# Notebook: an antibody Fv against a viral-metagenome glycosyltransferase

## The starting design and how it sits

The target is a glycosyltransferase from a viral metagenome; the sequence used here may be only one domain of it. Enzymes of this class transfer sugar units onto other molecules.

Target sequence: MLITKKFNHGLGILPVSLFVELCSPNLDINKLYKEITDTRCNDIIFFNNISENADCLRWILPRLISDGCFVSLVMKHDILYDLPCNRVICFLNCSSFQSEFKKTKLQLFTENDIVVVYGDFVIDRINKCLNLLKKIELKSKVLFYYKDRNELTALLDNGIDFVFPYEGKLFIT

The binder is an antibody Fv, a heavy variable domain paired with a light one. Residues are numbered sequentially along each chain as shown, not by an antibody scheme.

Starting design: VH: EVQLVESGGGLVQPGGSLRLSCAASGFTIGNYYMSWVRQAPGKGLEWVSLIEAFGSDTYYADSVKGRFTISRDNSKNTLYLQMNSLRAEDTAVYYCARDLFMRLPGTLAVWGQGTLVTVSS VL: DIQMTQSPSSLSASVGDRVTITCQASQDSLIYVNWYQQKPGKAPKLLIYDDDKLQTGVPSRFSGSGSGTDFTFTISSLQPEDIATYYCQQHFGRRLTFGQGTKVEIK

Folding the sequences together gives this model.
Amino acid sequence: MLITKKFNHGLGILPVSLFVELCSPNLDINKLYKEITDTRCNDIIFFNNISENADCLRWILPRLISDGCFVSLVMKHDILYDLPCNRVICFLNCSSFQSEFKKTKLQLFTENDIVVVYGDFVIDRINKCLNLLKKIELKSKVLFYYKDRNELTALLDNGIDFVFPYEGKLFIT
Amino acid sequence: EVQLVESGGGLVQPGGSLRLSCAASGFTIGNYYMSWVRQAPGKGLEWVSLIEAFGSDTYYADSVKGRFTISRDNSKNTLYLQMNSLRAEDTAVYYCARDLFMRLPGTLAVWGQGTLVTVSS
Amino acid sequence: DIQMTQSPSSLSASVGDRVTITCQASQDSLIYVNWYQQKPGKAPKLLIYDDDKLQTGVPSRFSGSGSGTDFTFTISSLQPEDIATYYCQQHFGRRLTFGQGTKVEIK
């Protein structure tokens, strides 16, 4: 059984969105579709266990998009490109950025896509990430996560695997 | 079964216009990046145009930009290439192709049989 | 646009021979390279994608490798049905570029 959550995403980066956490590999597709459509929210973000639920998602995602929903998938470096969506929100670890970079095909991302770089930031790692991103003329927004222990803990307690930008000194779009 | 069938090729004079169609079956055309690729007689493959999945953004090779327009009609599951101001160098077999992935362009996994366009006085 | 220079332009080999075709990109831009087979009078067929991944239903005698600007396509043991023209193709952004092709014949 999936647990569906709704957040007011008032940070000014994304519209108010329905967050759908995929908690179980044995999804009830019809129940999930009804729960989503009953919210009447047009901006849907799926996160956690994307690959474990890929078969279910191959059914539900095209139908949501055909209904006029804007669908986002939160994924790490091993992106499932056979899943339809309007936006990928891709989390890349700063310390392993170079090895994850080619696997994600970032140069093919659109302006709708979002890259979130996380991990222990030191200036040398940040500069390496920026230099690689400049080489490919990346079209997507790039967000660097600065750890805020309270915000990170709250997101993890709700099963969210991604972070939004913390207002800090380093914000790159 | 996934299939693409081109039509609308033929003989046209320089400066003329022609519209190619590509009928898709076995999949929803709006969910995939779609391309036109051409091959002049005895020559290699040349990418012509691309339309984005889940949208209407279009991209063109420099040789056809401003003269050709790619479009699709999702209700008819059909891709189009409107060719205007045709030149002799546009003579080729025109293929439509579907990308392998719904999310990414650039890997042409499904091809039609092609339709011949001849531009000659 | 990134140019793809394919070598050789043609080759002849015997059944069972190892065949190697190379493609060189004009820039090191973190491109991905695909390989296609085209038999006379037929549409191209995708064999290898993302440098080294085998497309579903393609025999394992076909392989790809390479990085940076240098990419290689190999037929480990040439078969009679492999007579075709082979194309490399790169993509970067929303623009695709093909090599000029390599015609493979049986001696």
């Amino acid at each position: 059984m999936l647990i569906t959550k709704k957040f007011n995403h008032g940070l000014g980066i994304l519209p108010v969105s329905l967050f759908v956490e995929l908690c179980s590999p044995n999804l009830d597709i019809n129940k999930l579709y009804k729960e989503i459509t009953d919210t009447r929210c047009n901006d849907i973000i799926f996160f956690n266990n994307i690959s474990e639920n890929a078969d279910c998602l191959r059914w539900i995602l095209p139908r949501l998009i055909s209904d006029g929903c804007f669908v986002s998938l939160v994924m790490k470096h091993d992106i499932l490109y056979d899943l339809p969506c309007n936006r990928v929100i891709c989390f890349l670890n700063c310390s392993s950025f170079q090895s994850e970079f080619k696997k994600t095909k970032l140069q093919l991302f659109t302006e709708n896509d979002i890259v979130v770089v996380y991990g222990d930031f030191v200036i040398d790692r940040i500069n390496k990430c920026l230099n690689l991103l400049k080489k490919i003329e990346l079209k997507s927004k790039v967000l660097f996560y600065y750890k805020d222990r309270n915000e990170l803990t709250a997101l993890l307690d709700n099963g969210i695997d991604f972070v939004f930008p913390y207002e800090g000194k380093l914000f790159i779009t | 079964e996934v299939q693409l069938v081109e039509s609308g090729g033929g003989l046209v004079q320089p400066g003329g216009s022609l519209r190619l169609s590509c009928a898709a079956s076995g999949f929803t055309i709006g969910n995939y990046y779609m391309s036109w690729v051409r091959q002049a007689p005895g020559k290699g493959l040349e990418w012509v145009s691309l339309i984005e999945a889940f949208g209407s953004d279009t991209y063109y090779a420099d040789s056809v930009k401003g003269r050709f327009t790619i479009s699709r009609d999702n209700s008819k599951n059909t891709l189009y290439l409107q060719m205007n101001s045709l030149r002799a160098e546009d003579t080729a077999v025109y293929y439509c192709a579907r990308d392998l992935f719904m999310r990414l362009p650039g890997t042409l996994a499904v091809w039609g049989q092609g339709t011949l366009v001849t531009v000659s006085s | 646009d990134i140019q793809m220079t394919q070598s050789p332009s043609s080759l002849s080999a015997s059944v069972g021979d190892r065949v190697t075709i190379t493609c060189q990109a004009s820039q090191d831009s973190l491109i991905y390279v695909n390989w296609y087979q085209q038999k006379p009078g037929k549409a191209p067929k995708l064999l290898i994608y993302d440098d080294d991944k085998l497309q579903t239903g393609v025999p394992s005698r076909f392989s790809g490798s390479g990085s940076g600007t240098d990419f290689t396509f190999t037929i480990s043991s040439l078969q009679p049905e492999d007579i075709a023209t082979y194309y490399c193709q790169q993509h970067f952004g929303r623009r695709l570029t093909f090599g000029q092709g390599t015609k493979v014949e049986i001696k």

Every structure and every outcome below is a computed estimate of interface quality, with no laboratory measurement behind it.

In the starting model, the heavy chain covered the target's 81 to 88 stretch. Heavy Phe54 in CDR-H2 lay against target Ile65 and Pro84. In CDR-H3, Phe101 and Leu104 met target Tyr81, Met102 met Pro84, and Arg103 formed a salt bridge with Asp113. The light chain sat over a lysine-bearing patch: its Asp50 and Asp51 paired with target Lys105 and Lys102, Tyr32 lay across the same lysines, and Phe92 touched Gln107 and Ile136. Two spots set like charges near each other, heavy Asp57 by target Glu111 and light Arg94 by target Lys139.

## Heavy CDR-H3 against Tyr81

The first edit was alanine in place of heavy Leu104. The leucine had touched target Tyr81, Lys105 and Leu108. It is this alanine that was evaluated, and the resulting binder was predicted to be a tighter binder of the target than the starting design, so it became the current lead. Ala104 kept only the contact with Tyr81. Elsewhere, heavy Phe54 gained Pro62, light Leu30 gained Lys135, and light Arg94 was no longer close to Lys139. These shifts do not clearly explain a gain from a smaller side chain.

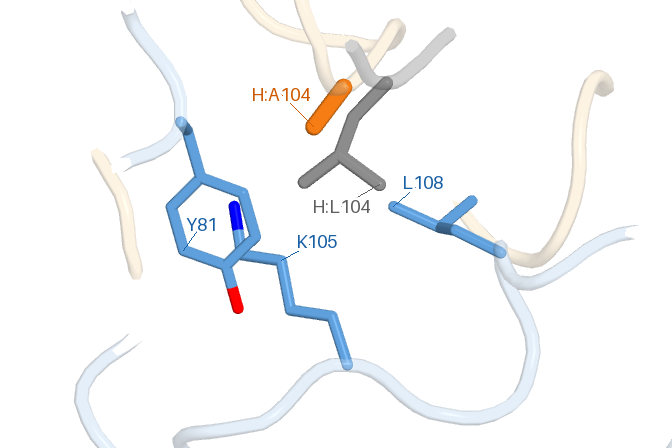
Heavy Leu104 (gray) replaced by alanine (orange), with target Tyr81, Lys105 and Leu108 in blue. Dashes in these pictures mark polar contacts in a single prediction; a bond that most other predictions lack is treated as absent in the text.

The next variant carried methionine in place of heavy Phe101, whose ring had rested on target Tyr81. Set against the current lead, it was predicted to be an equivalent binder, and the lead stayed as it was. Met101 still met Tyr81 and also reached Asp82. The likely reason is that one sizeable hydrophobic side chain stood in for another.

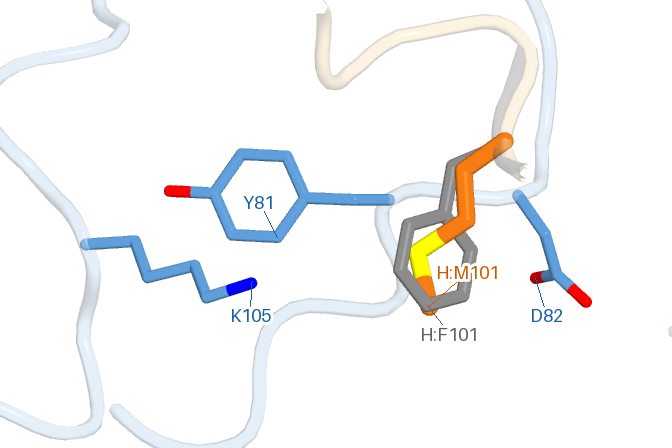
Heavy Phe101 replaced by methionine, with target Tyr81, Asp82 and Lys105.

## CDR-H1, CDR-L1 and the far end of CDR-H3

Two edits came together: tyrosine in place of heavy Asn31, and leucine in place of light Ile31. Asn31 had made only slight contact with target Pro62, while light Ile31 had given a backbone hydrogen bond to Lys102. For this variant, binding to the target was predicted to improve, and both edits were carried forward. Tyr31 now lay firmly against Pro62, whereas light Leu31 kept little hold on Lys102. An aromatic ring beside a proline plausibly helped, but the two edits were not separated.

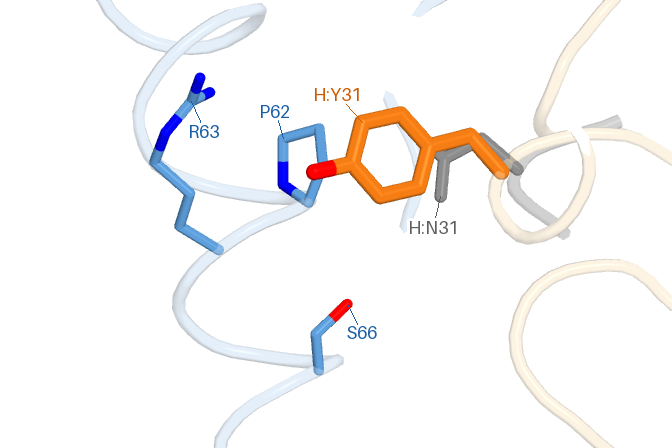
Heavy Asn31 replaced by tyrosine, with target Pro62, Arg63 and Ser66.

Glutamine was then placed at heavy Thr107, near the end of CDR-H3, where the threonine had no steady contact with the target. With glutamine present, the binder's hold on the target was predicted to loosen severely, and the edit was dropped. The model could not place Gln107 against the target with any confidence. Since the old residue had made no steady contact, the contacts do not explain the size of the loss.

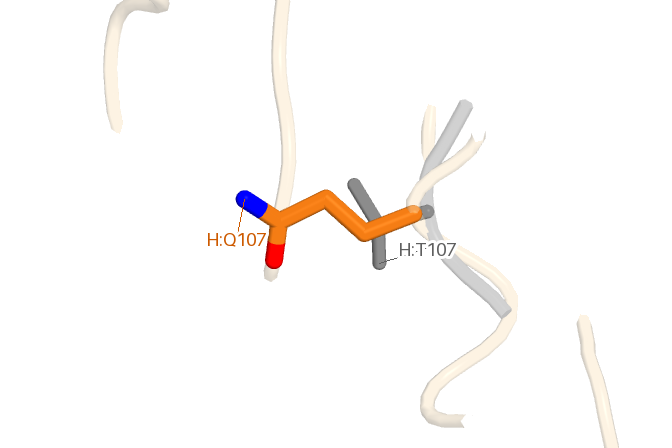
Heavy Thr107 replaced by glutamine, with no target residue close enough to be drawn.

Three edits followed in one variant: phenylalanine in place of heavy Tyr31, isoleucine in place of light Leu31, and phenylalanine in place of light Tyr32. Heavy Tyr31 had been resting on target Pro62, and light Leu31 had made only slight contact with Lys102. Light Tyr32 had touched Lys102, Lys105 and Gln107, and its side chain had hydrogen-bonded to the backbone of Lys102. On the binder, the three edits together gave predicted binding down against the current lead, which was kept. Phe31 still met Pro62, and Ile31 regained its backbone hydrogen bond to Lys102. Phe32 lost its own hydrogen bond and the contact with Gln107, and heavy Phe54 let go of Pro62. The lost polar contact at light 32 may have contributed, but no single edit can be blamed.

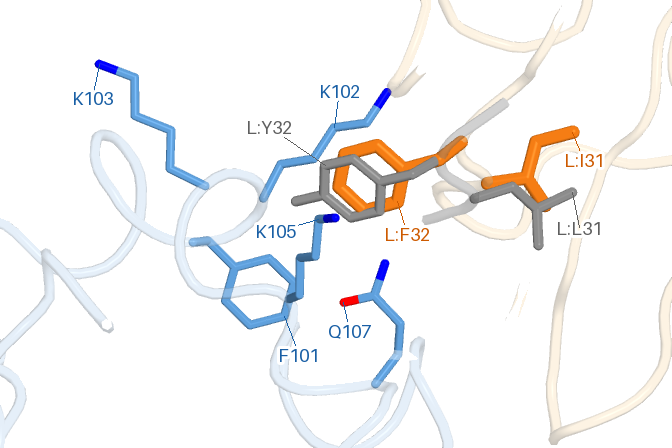
Light Tyr32 replaced by phenylalanine and light Leu31 by isoleucine, with target Phe101, Lys102, Lys103, Lys105 and Gln107.

## The light chain over the lysine patch

The next edit was threonine in place of light Asp50, the CDR-L2 residue that formed a salt bridge with target Lys105. With threonine in place, the target was predicted to be engaged far worse than by the current lead, and the edit was not kept. Thr50 had no reliable modelled position at the interface. Threonine carries no charge to answer the lysine, which probably accounts for at least part of the loss.

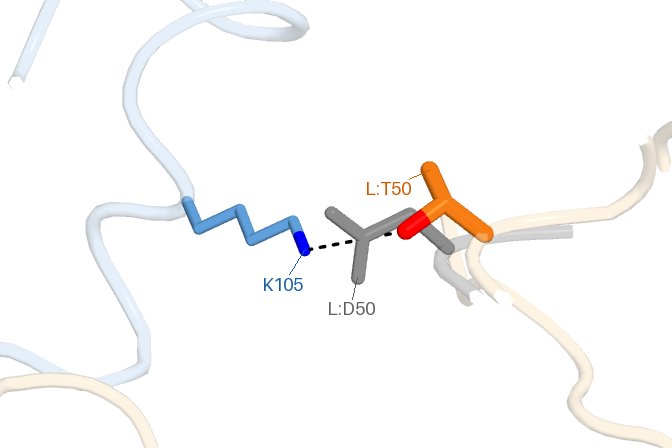
Light Asp50 replaced by threonine, with target Lys105.

Arginine then took the place of light Leu30 in CDR-L1. The leucine had touched target Phe101 and Ile136, and its backbone had hydrogen-bonded to Gln107. It is this arginine that was evaluated, and the resulting binder was predicted to be a far looser binder of the target than the current lead, which stood. The model gave no trustworthy placement for Arg30. A likely reason is that a positive charge replaced a hydrophobic side chain in a region already rich in lysines.

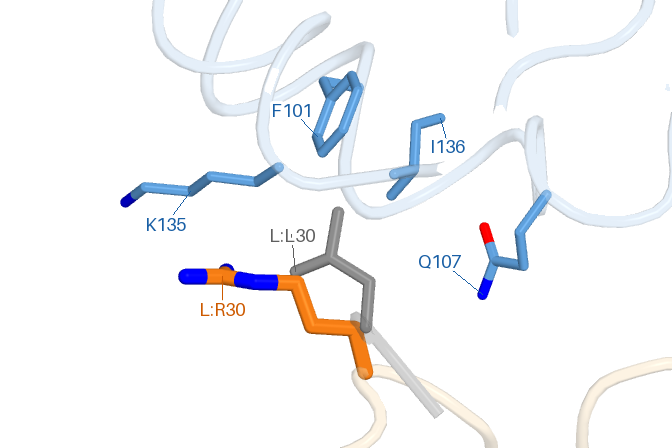
Light Leu30 replaced by arginine, with target Phe101, Gln107, Lys135 and Ile136.

## Heavy CDR-H3 and CDR-H2 around Pro84

The heavy chain came next, with leucine in place of Ala104, the original residue at that position. In the current lead, Ala104 touched only target Tyr81. This variant, set against that lead, was predicted to be a stronger binder of the target, and leucine was carried forward. Leu104 met both Tyr81 and Leu108. Heavy Tyr31 gained Pro84, and Phe54 gained Cys85 and Asn86 while losing Pro62. Arg103 gave up its contacts with Tyr81, including a backbone-to-backbone hydrogen bond. The larger hydrophobic side chain probably helped by reaching Leu108. As alanine had been favored here earlier, the preference seems to depend on the rest of the design.

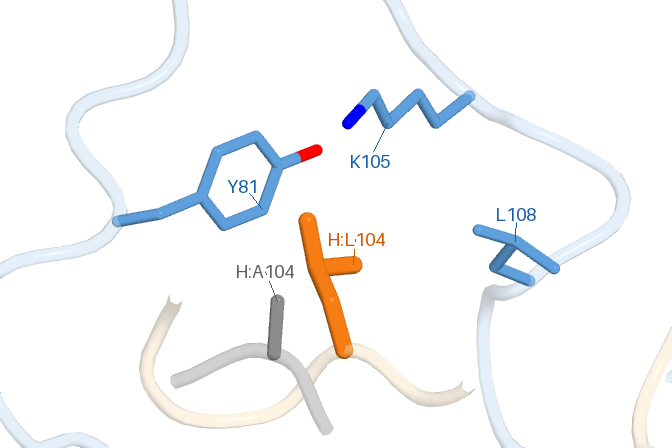
Heavy Ala104 replaced by leucine, with target Tyr81, Lys105 and Leu108.

Tryptophan was tried in place of heavy Phe54, which by now touched target Ile65, Pro84, Cys85 and Asn86. For this variant, binding to the target was predicted to deteriorate, and phenylalanine was retained. Trp54 kept the first three contacts but lost Asn86. The bulkier ring system may simply have fitted less well.

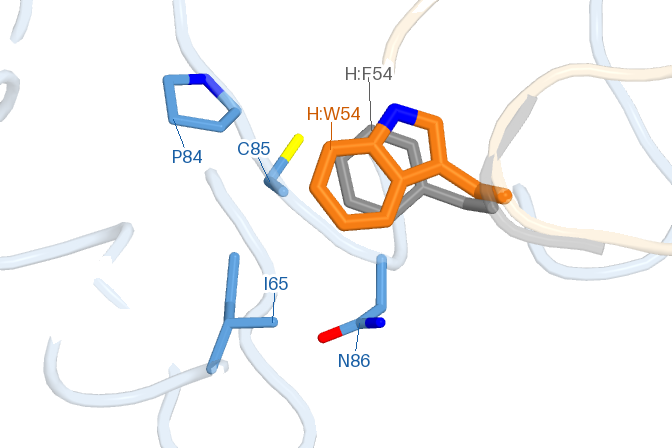
Heavy Phe54 replaced by tryptophan, with target Ile65, Pro84, Cys85 and Asn86.

Two CDR-H3 edits were then made together: asparagine in place of heavy Arg103, and isoleucine in place of heavy Pro105. Arg103 had formed a salt bridge with target Asp113, hydrogen-bonded through its side chain to the backbone of Cys85, and touched Cys85 and Val88. Pro105 had rested against Leu108. With both edits present, the binder's hold on the target was predicted to loosen drastically, and neither was kept. Neither new residue could be positioned dependably. Asparagine is shorter and uncharged, so loss of the salt bridge is a likely factor, though the share owed to Ile105 is unknown.

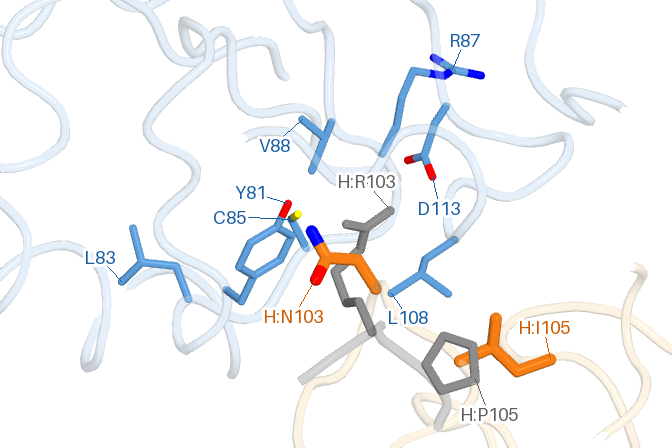
Heavy Arg103 replaced by asparagine and heavy Pro105 by isoleucine, with target Tyr81, Leu83, Cys85, Arg87, Val88, Leu108 and Asp113.

## CDR-L3 and the charged edge near Lys139

The next variant combined glutamine in place of heavy Thr107, isoleucine in place of light His91, and phenylalanine in place of light Arg94. Thr107 still had no steady contact with the target, and His91 touched Leu108. Arg94 touched Leu108 and Lys139, and its side chain hydrogen-bonded to the backbone of Gln107, Leu108 and Phe109, but its charge lay near that of Lys139. On the binder, the three edits gave predicted binding up against the current lead, and all were carried forward. Ile91 stayed on Leu108, Phe94 kept Leu108 and Lys139 without the hydrogen bonds, and Gln107 only just approached Lys105. Removing the like charge near Lys139 may have helped, but the edits were not tested apart. Gln107 had fared very poorly alone in an earlier lead, so its part here is unclear.

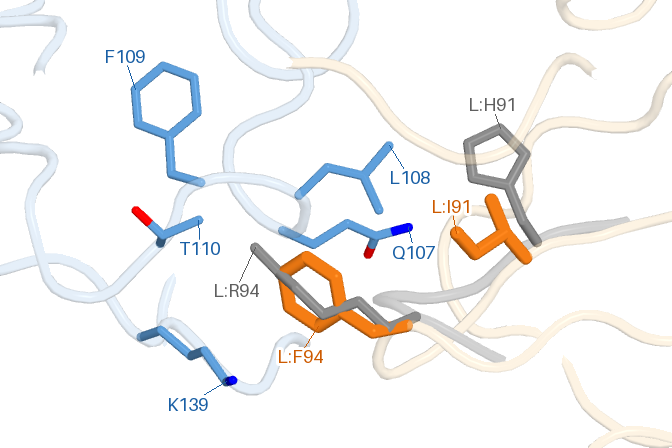
Light Arg94 replaced by phenylalanine and light His91 by isoleucine, with target Gln107, Leu108, Phe109, Thr110 and Lys139.

Tyrosine was placed at heavy Asp57 in CDR-H2. The aspartate had formed a salt bridge with target Lys139 while sitting close to the like-charged Glu111. With tyrosine in place, the target was predicted to be engaged about as well as by the current lead, which did not change. Tyr57 lay against Glu111. Losing a favorable and an unfavorable charge contact together may have roughly balanced out.

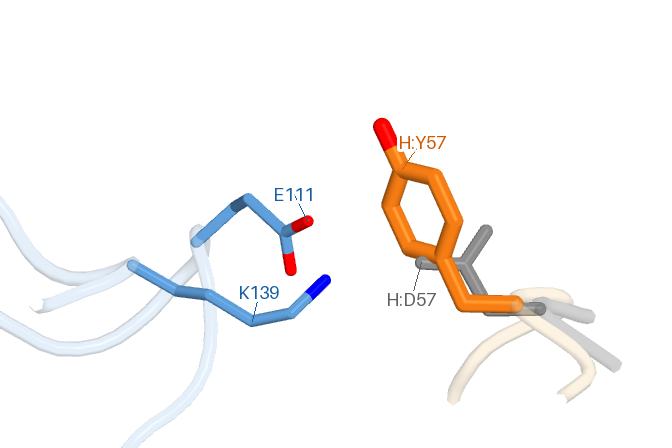
Heavy Asp57 replaced by tyrosine, with target Glu111 and Lys139.

Arginine was then put in place of light Gly93, which had no steady contact with the target. It is this arginine that was evaluated, and the resulting binder was predicted to be about as tight a binder of the target as the current lead, which remained. Arg93 touched target Glu137 and formed a salt bridge with it. The contacts do not show why this added nothing noticeable.

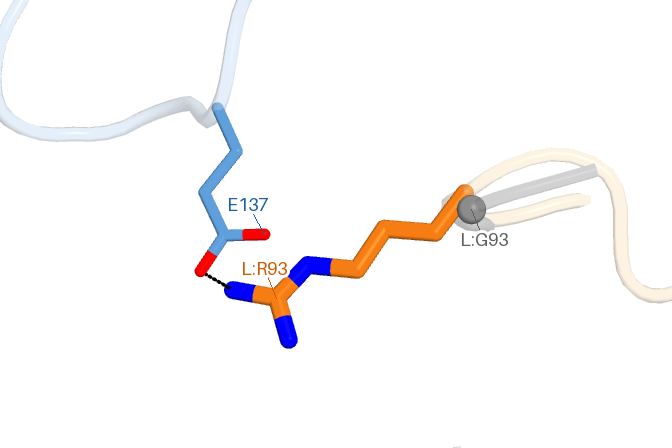
Light Gly93 replaced by arginine, with target Glu137.

## CDR-H1, CDR-H3 and CDR-L1 revisited

Phenylalanine replaced heavy Tyr33, which had grazed target Thr110. This variant, set against the current lead, was predicted to be an equivalent binder, and the lead was unchanged. Phe33 lay more fully against Thr110. The tyrosine's hydroxyl was probably of little importance here.

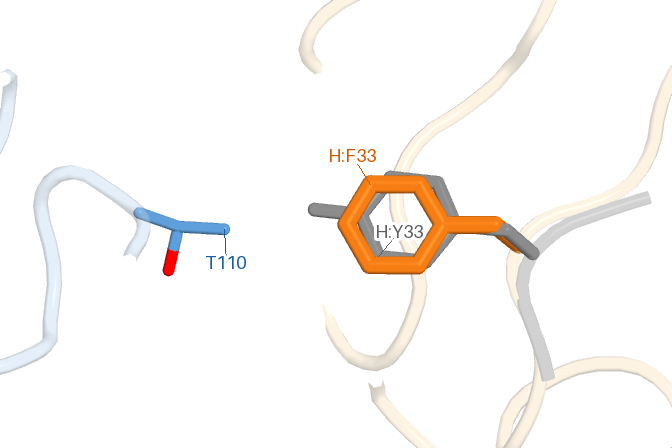
Heavy Tyr33 replaced by phenylalanine, with target Thr110.

Isoleucine came next in place of heavy Leu104, which now touched target Tyr81, Lys105 and Leu108. For this variant, binding to the target was predicted to persist about unchanged, and leucine stayed. Ile104 held Tyr81 and Leu108 but not Lys105. The two side chains are similar in size and equally greasy, which fits the result.

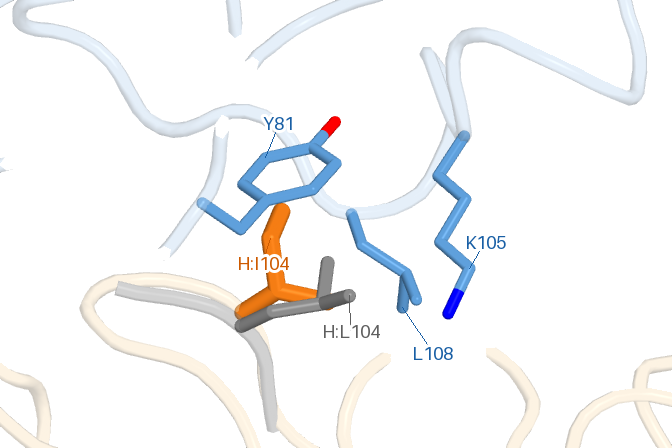
Heavy Leu104 replaced by isoleucine, with target Tyr81, Lys105 and Leu108.

Proline was tried in place of light Leu30, which touched target Phe101 and gave a backbone hydrogen bond to Gln107. With proline present, the binder's hold on the target was predicted to stay about the same, and the lead was kept. Pro30 preserved the hydrogen bond and exchanged Phe101 for Ile136. An uncharged, hydrophobic residue was apparently enough here.

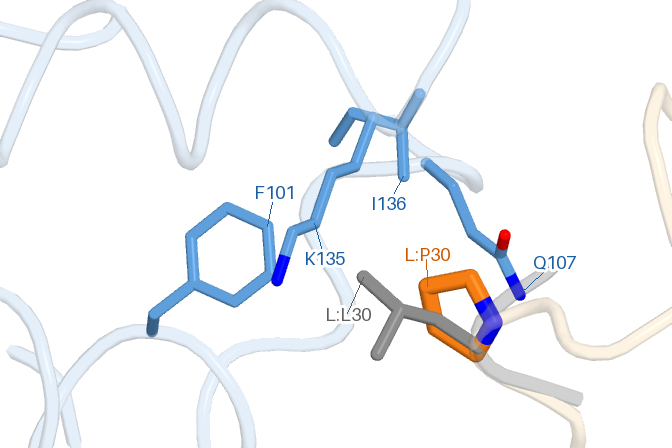
Light Leu30 replaced by proline, with target Phe101, Gln107, Lys135 and Ile136.

Last came tryptophan in place of light Tyr32, which touched target Lys102 and Lys105 and hydrogen-bonded through its side chain to the backbone of Lys102. On the binder, this edit gave predicted binding about flat against the current lead, which again stood. Trp32 touched Lys102, Lys103 and Lys105 without that hydrogen bond, and light Leu30 lost its own to Gln107. Wider aromatic contact may have offset the lost polar ones.

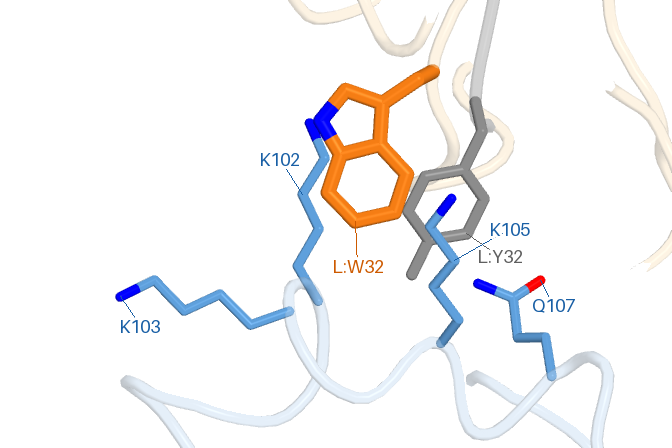
Light Tyr32 replaced by tryptophan, with target Lys102, Lys103, Lys105 and Gln107.

## The final design

The overall best was the variant that joined heavy Gln107 with light Ile91 and Phe94. Besides those three edits, it differs from the start by heavy Tyr31 and light Leu31; heavy Leu104 is back to its original identity. It was predicted to bind far better than the starting design, with a confidently modelled interface.

Final design: VH: EVQLVESGGGLVQPGGSLRLSCAASGFTIGYYYMSWVRQAPGKGLEWVSLIEAFGSDTYYADSVKGRFTISRDNSKNTLYLQMNSLRAEDTAVYYCARDLFMRLPGQLAVWGQGTLVTVSS VL: DIQMTQSPSSLSASVGDRVTITCQASQDSLLYVNWYQQKPGKAPKLLIYDDDKLQTGVPSRFSGSGSGTDFTFTISSLQPEDIATYYCQQIFGFRLTFGQGTKVEIK

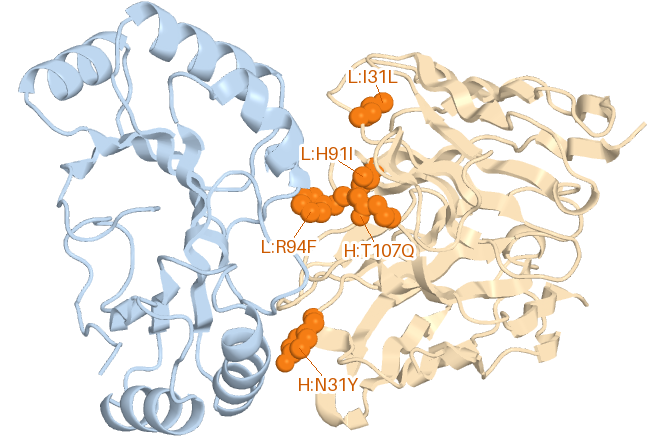
The whole final complex, with the target in pale blue, the binder in pale orange, and the side chains that differ from the start as orange spheres.

## What this target wants from a binder

The predictions favor a hydrophobic heavy-chain surface over target Tyr81, Pro84 and Leu108. Phenylalanine suits heavy 54 better than tryptophan, and phenylalanine or methionine serves at 101. At 104, leucine and isoleucine were equivalent in the later design, although alanine had scored better than leucine in the starting one. An aromatic residue at heavy 31 looks useful beside Pro62 and Pro84, but it was never tested alone.

Charge matters where it has a partner. An acidic residue at light 50, facing Lys105, is strongly favored over threonine. Arginine at heavy 103, facing Asp113, also appears important, though it was changed only alongside Pro105. A new salt bridge is no guarantee of a gain, as light Arg93 showed, and heavy 57 accepted either aspartate or tyrosine.

On the light chain, position 30 favors an uncharged hydrophobic residue such as leucine or proline, and arginine there is best avoided. Position 32 accepts tyrosine or tryptophan; phenylalanine was seen only in a weaker combination. Hydrophobic residues at 91 and 94, against Leu108 and near Lys139, belong to the best design, but their separate contributions are unknown. Heavy Gln107 deserves caution, since it was predicted to be very harmful alone and acceptable only in later company.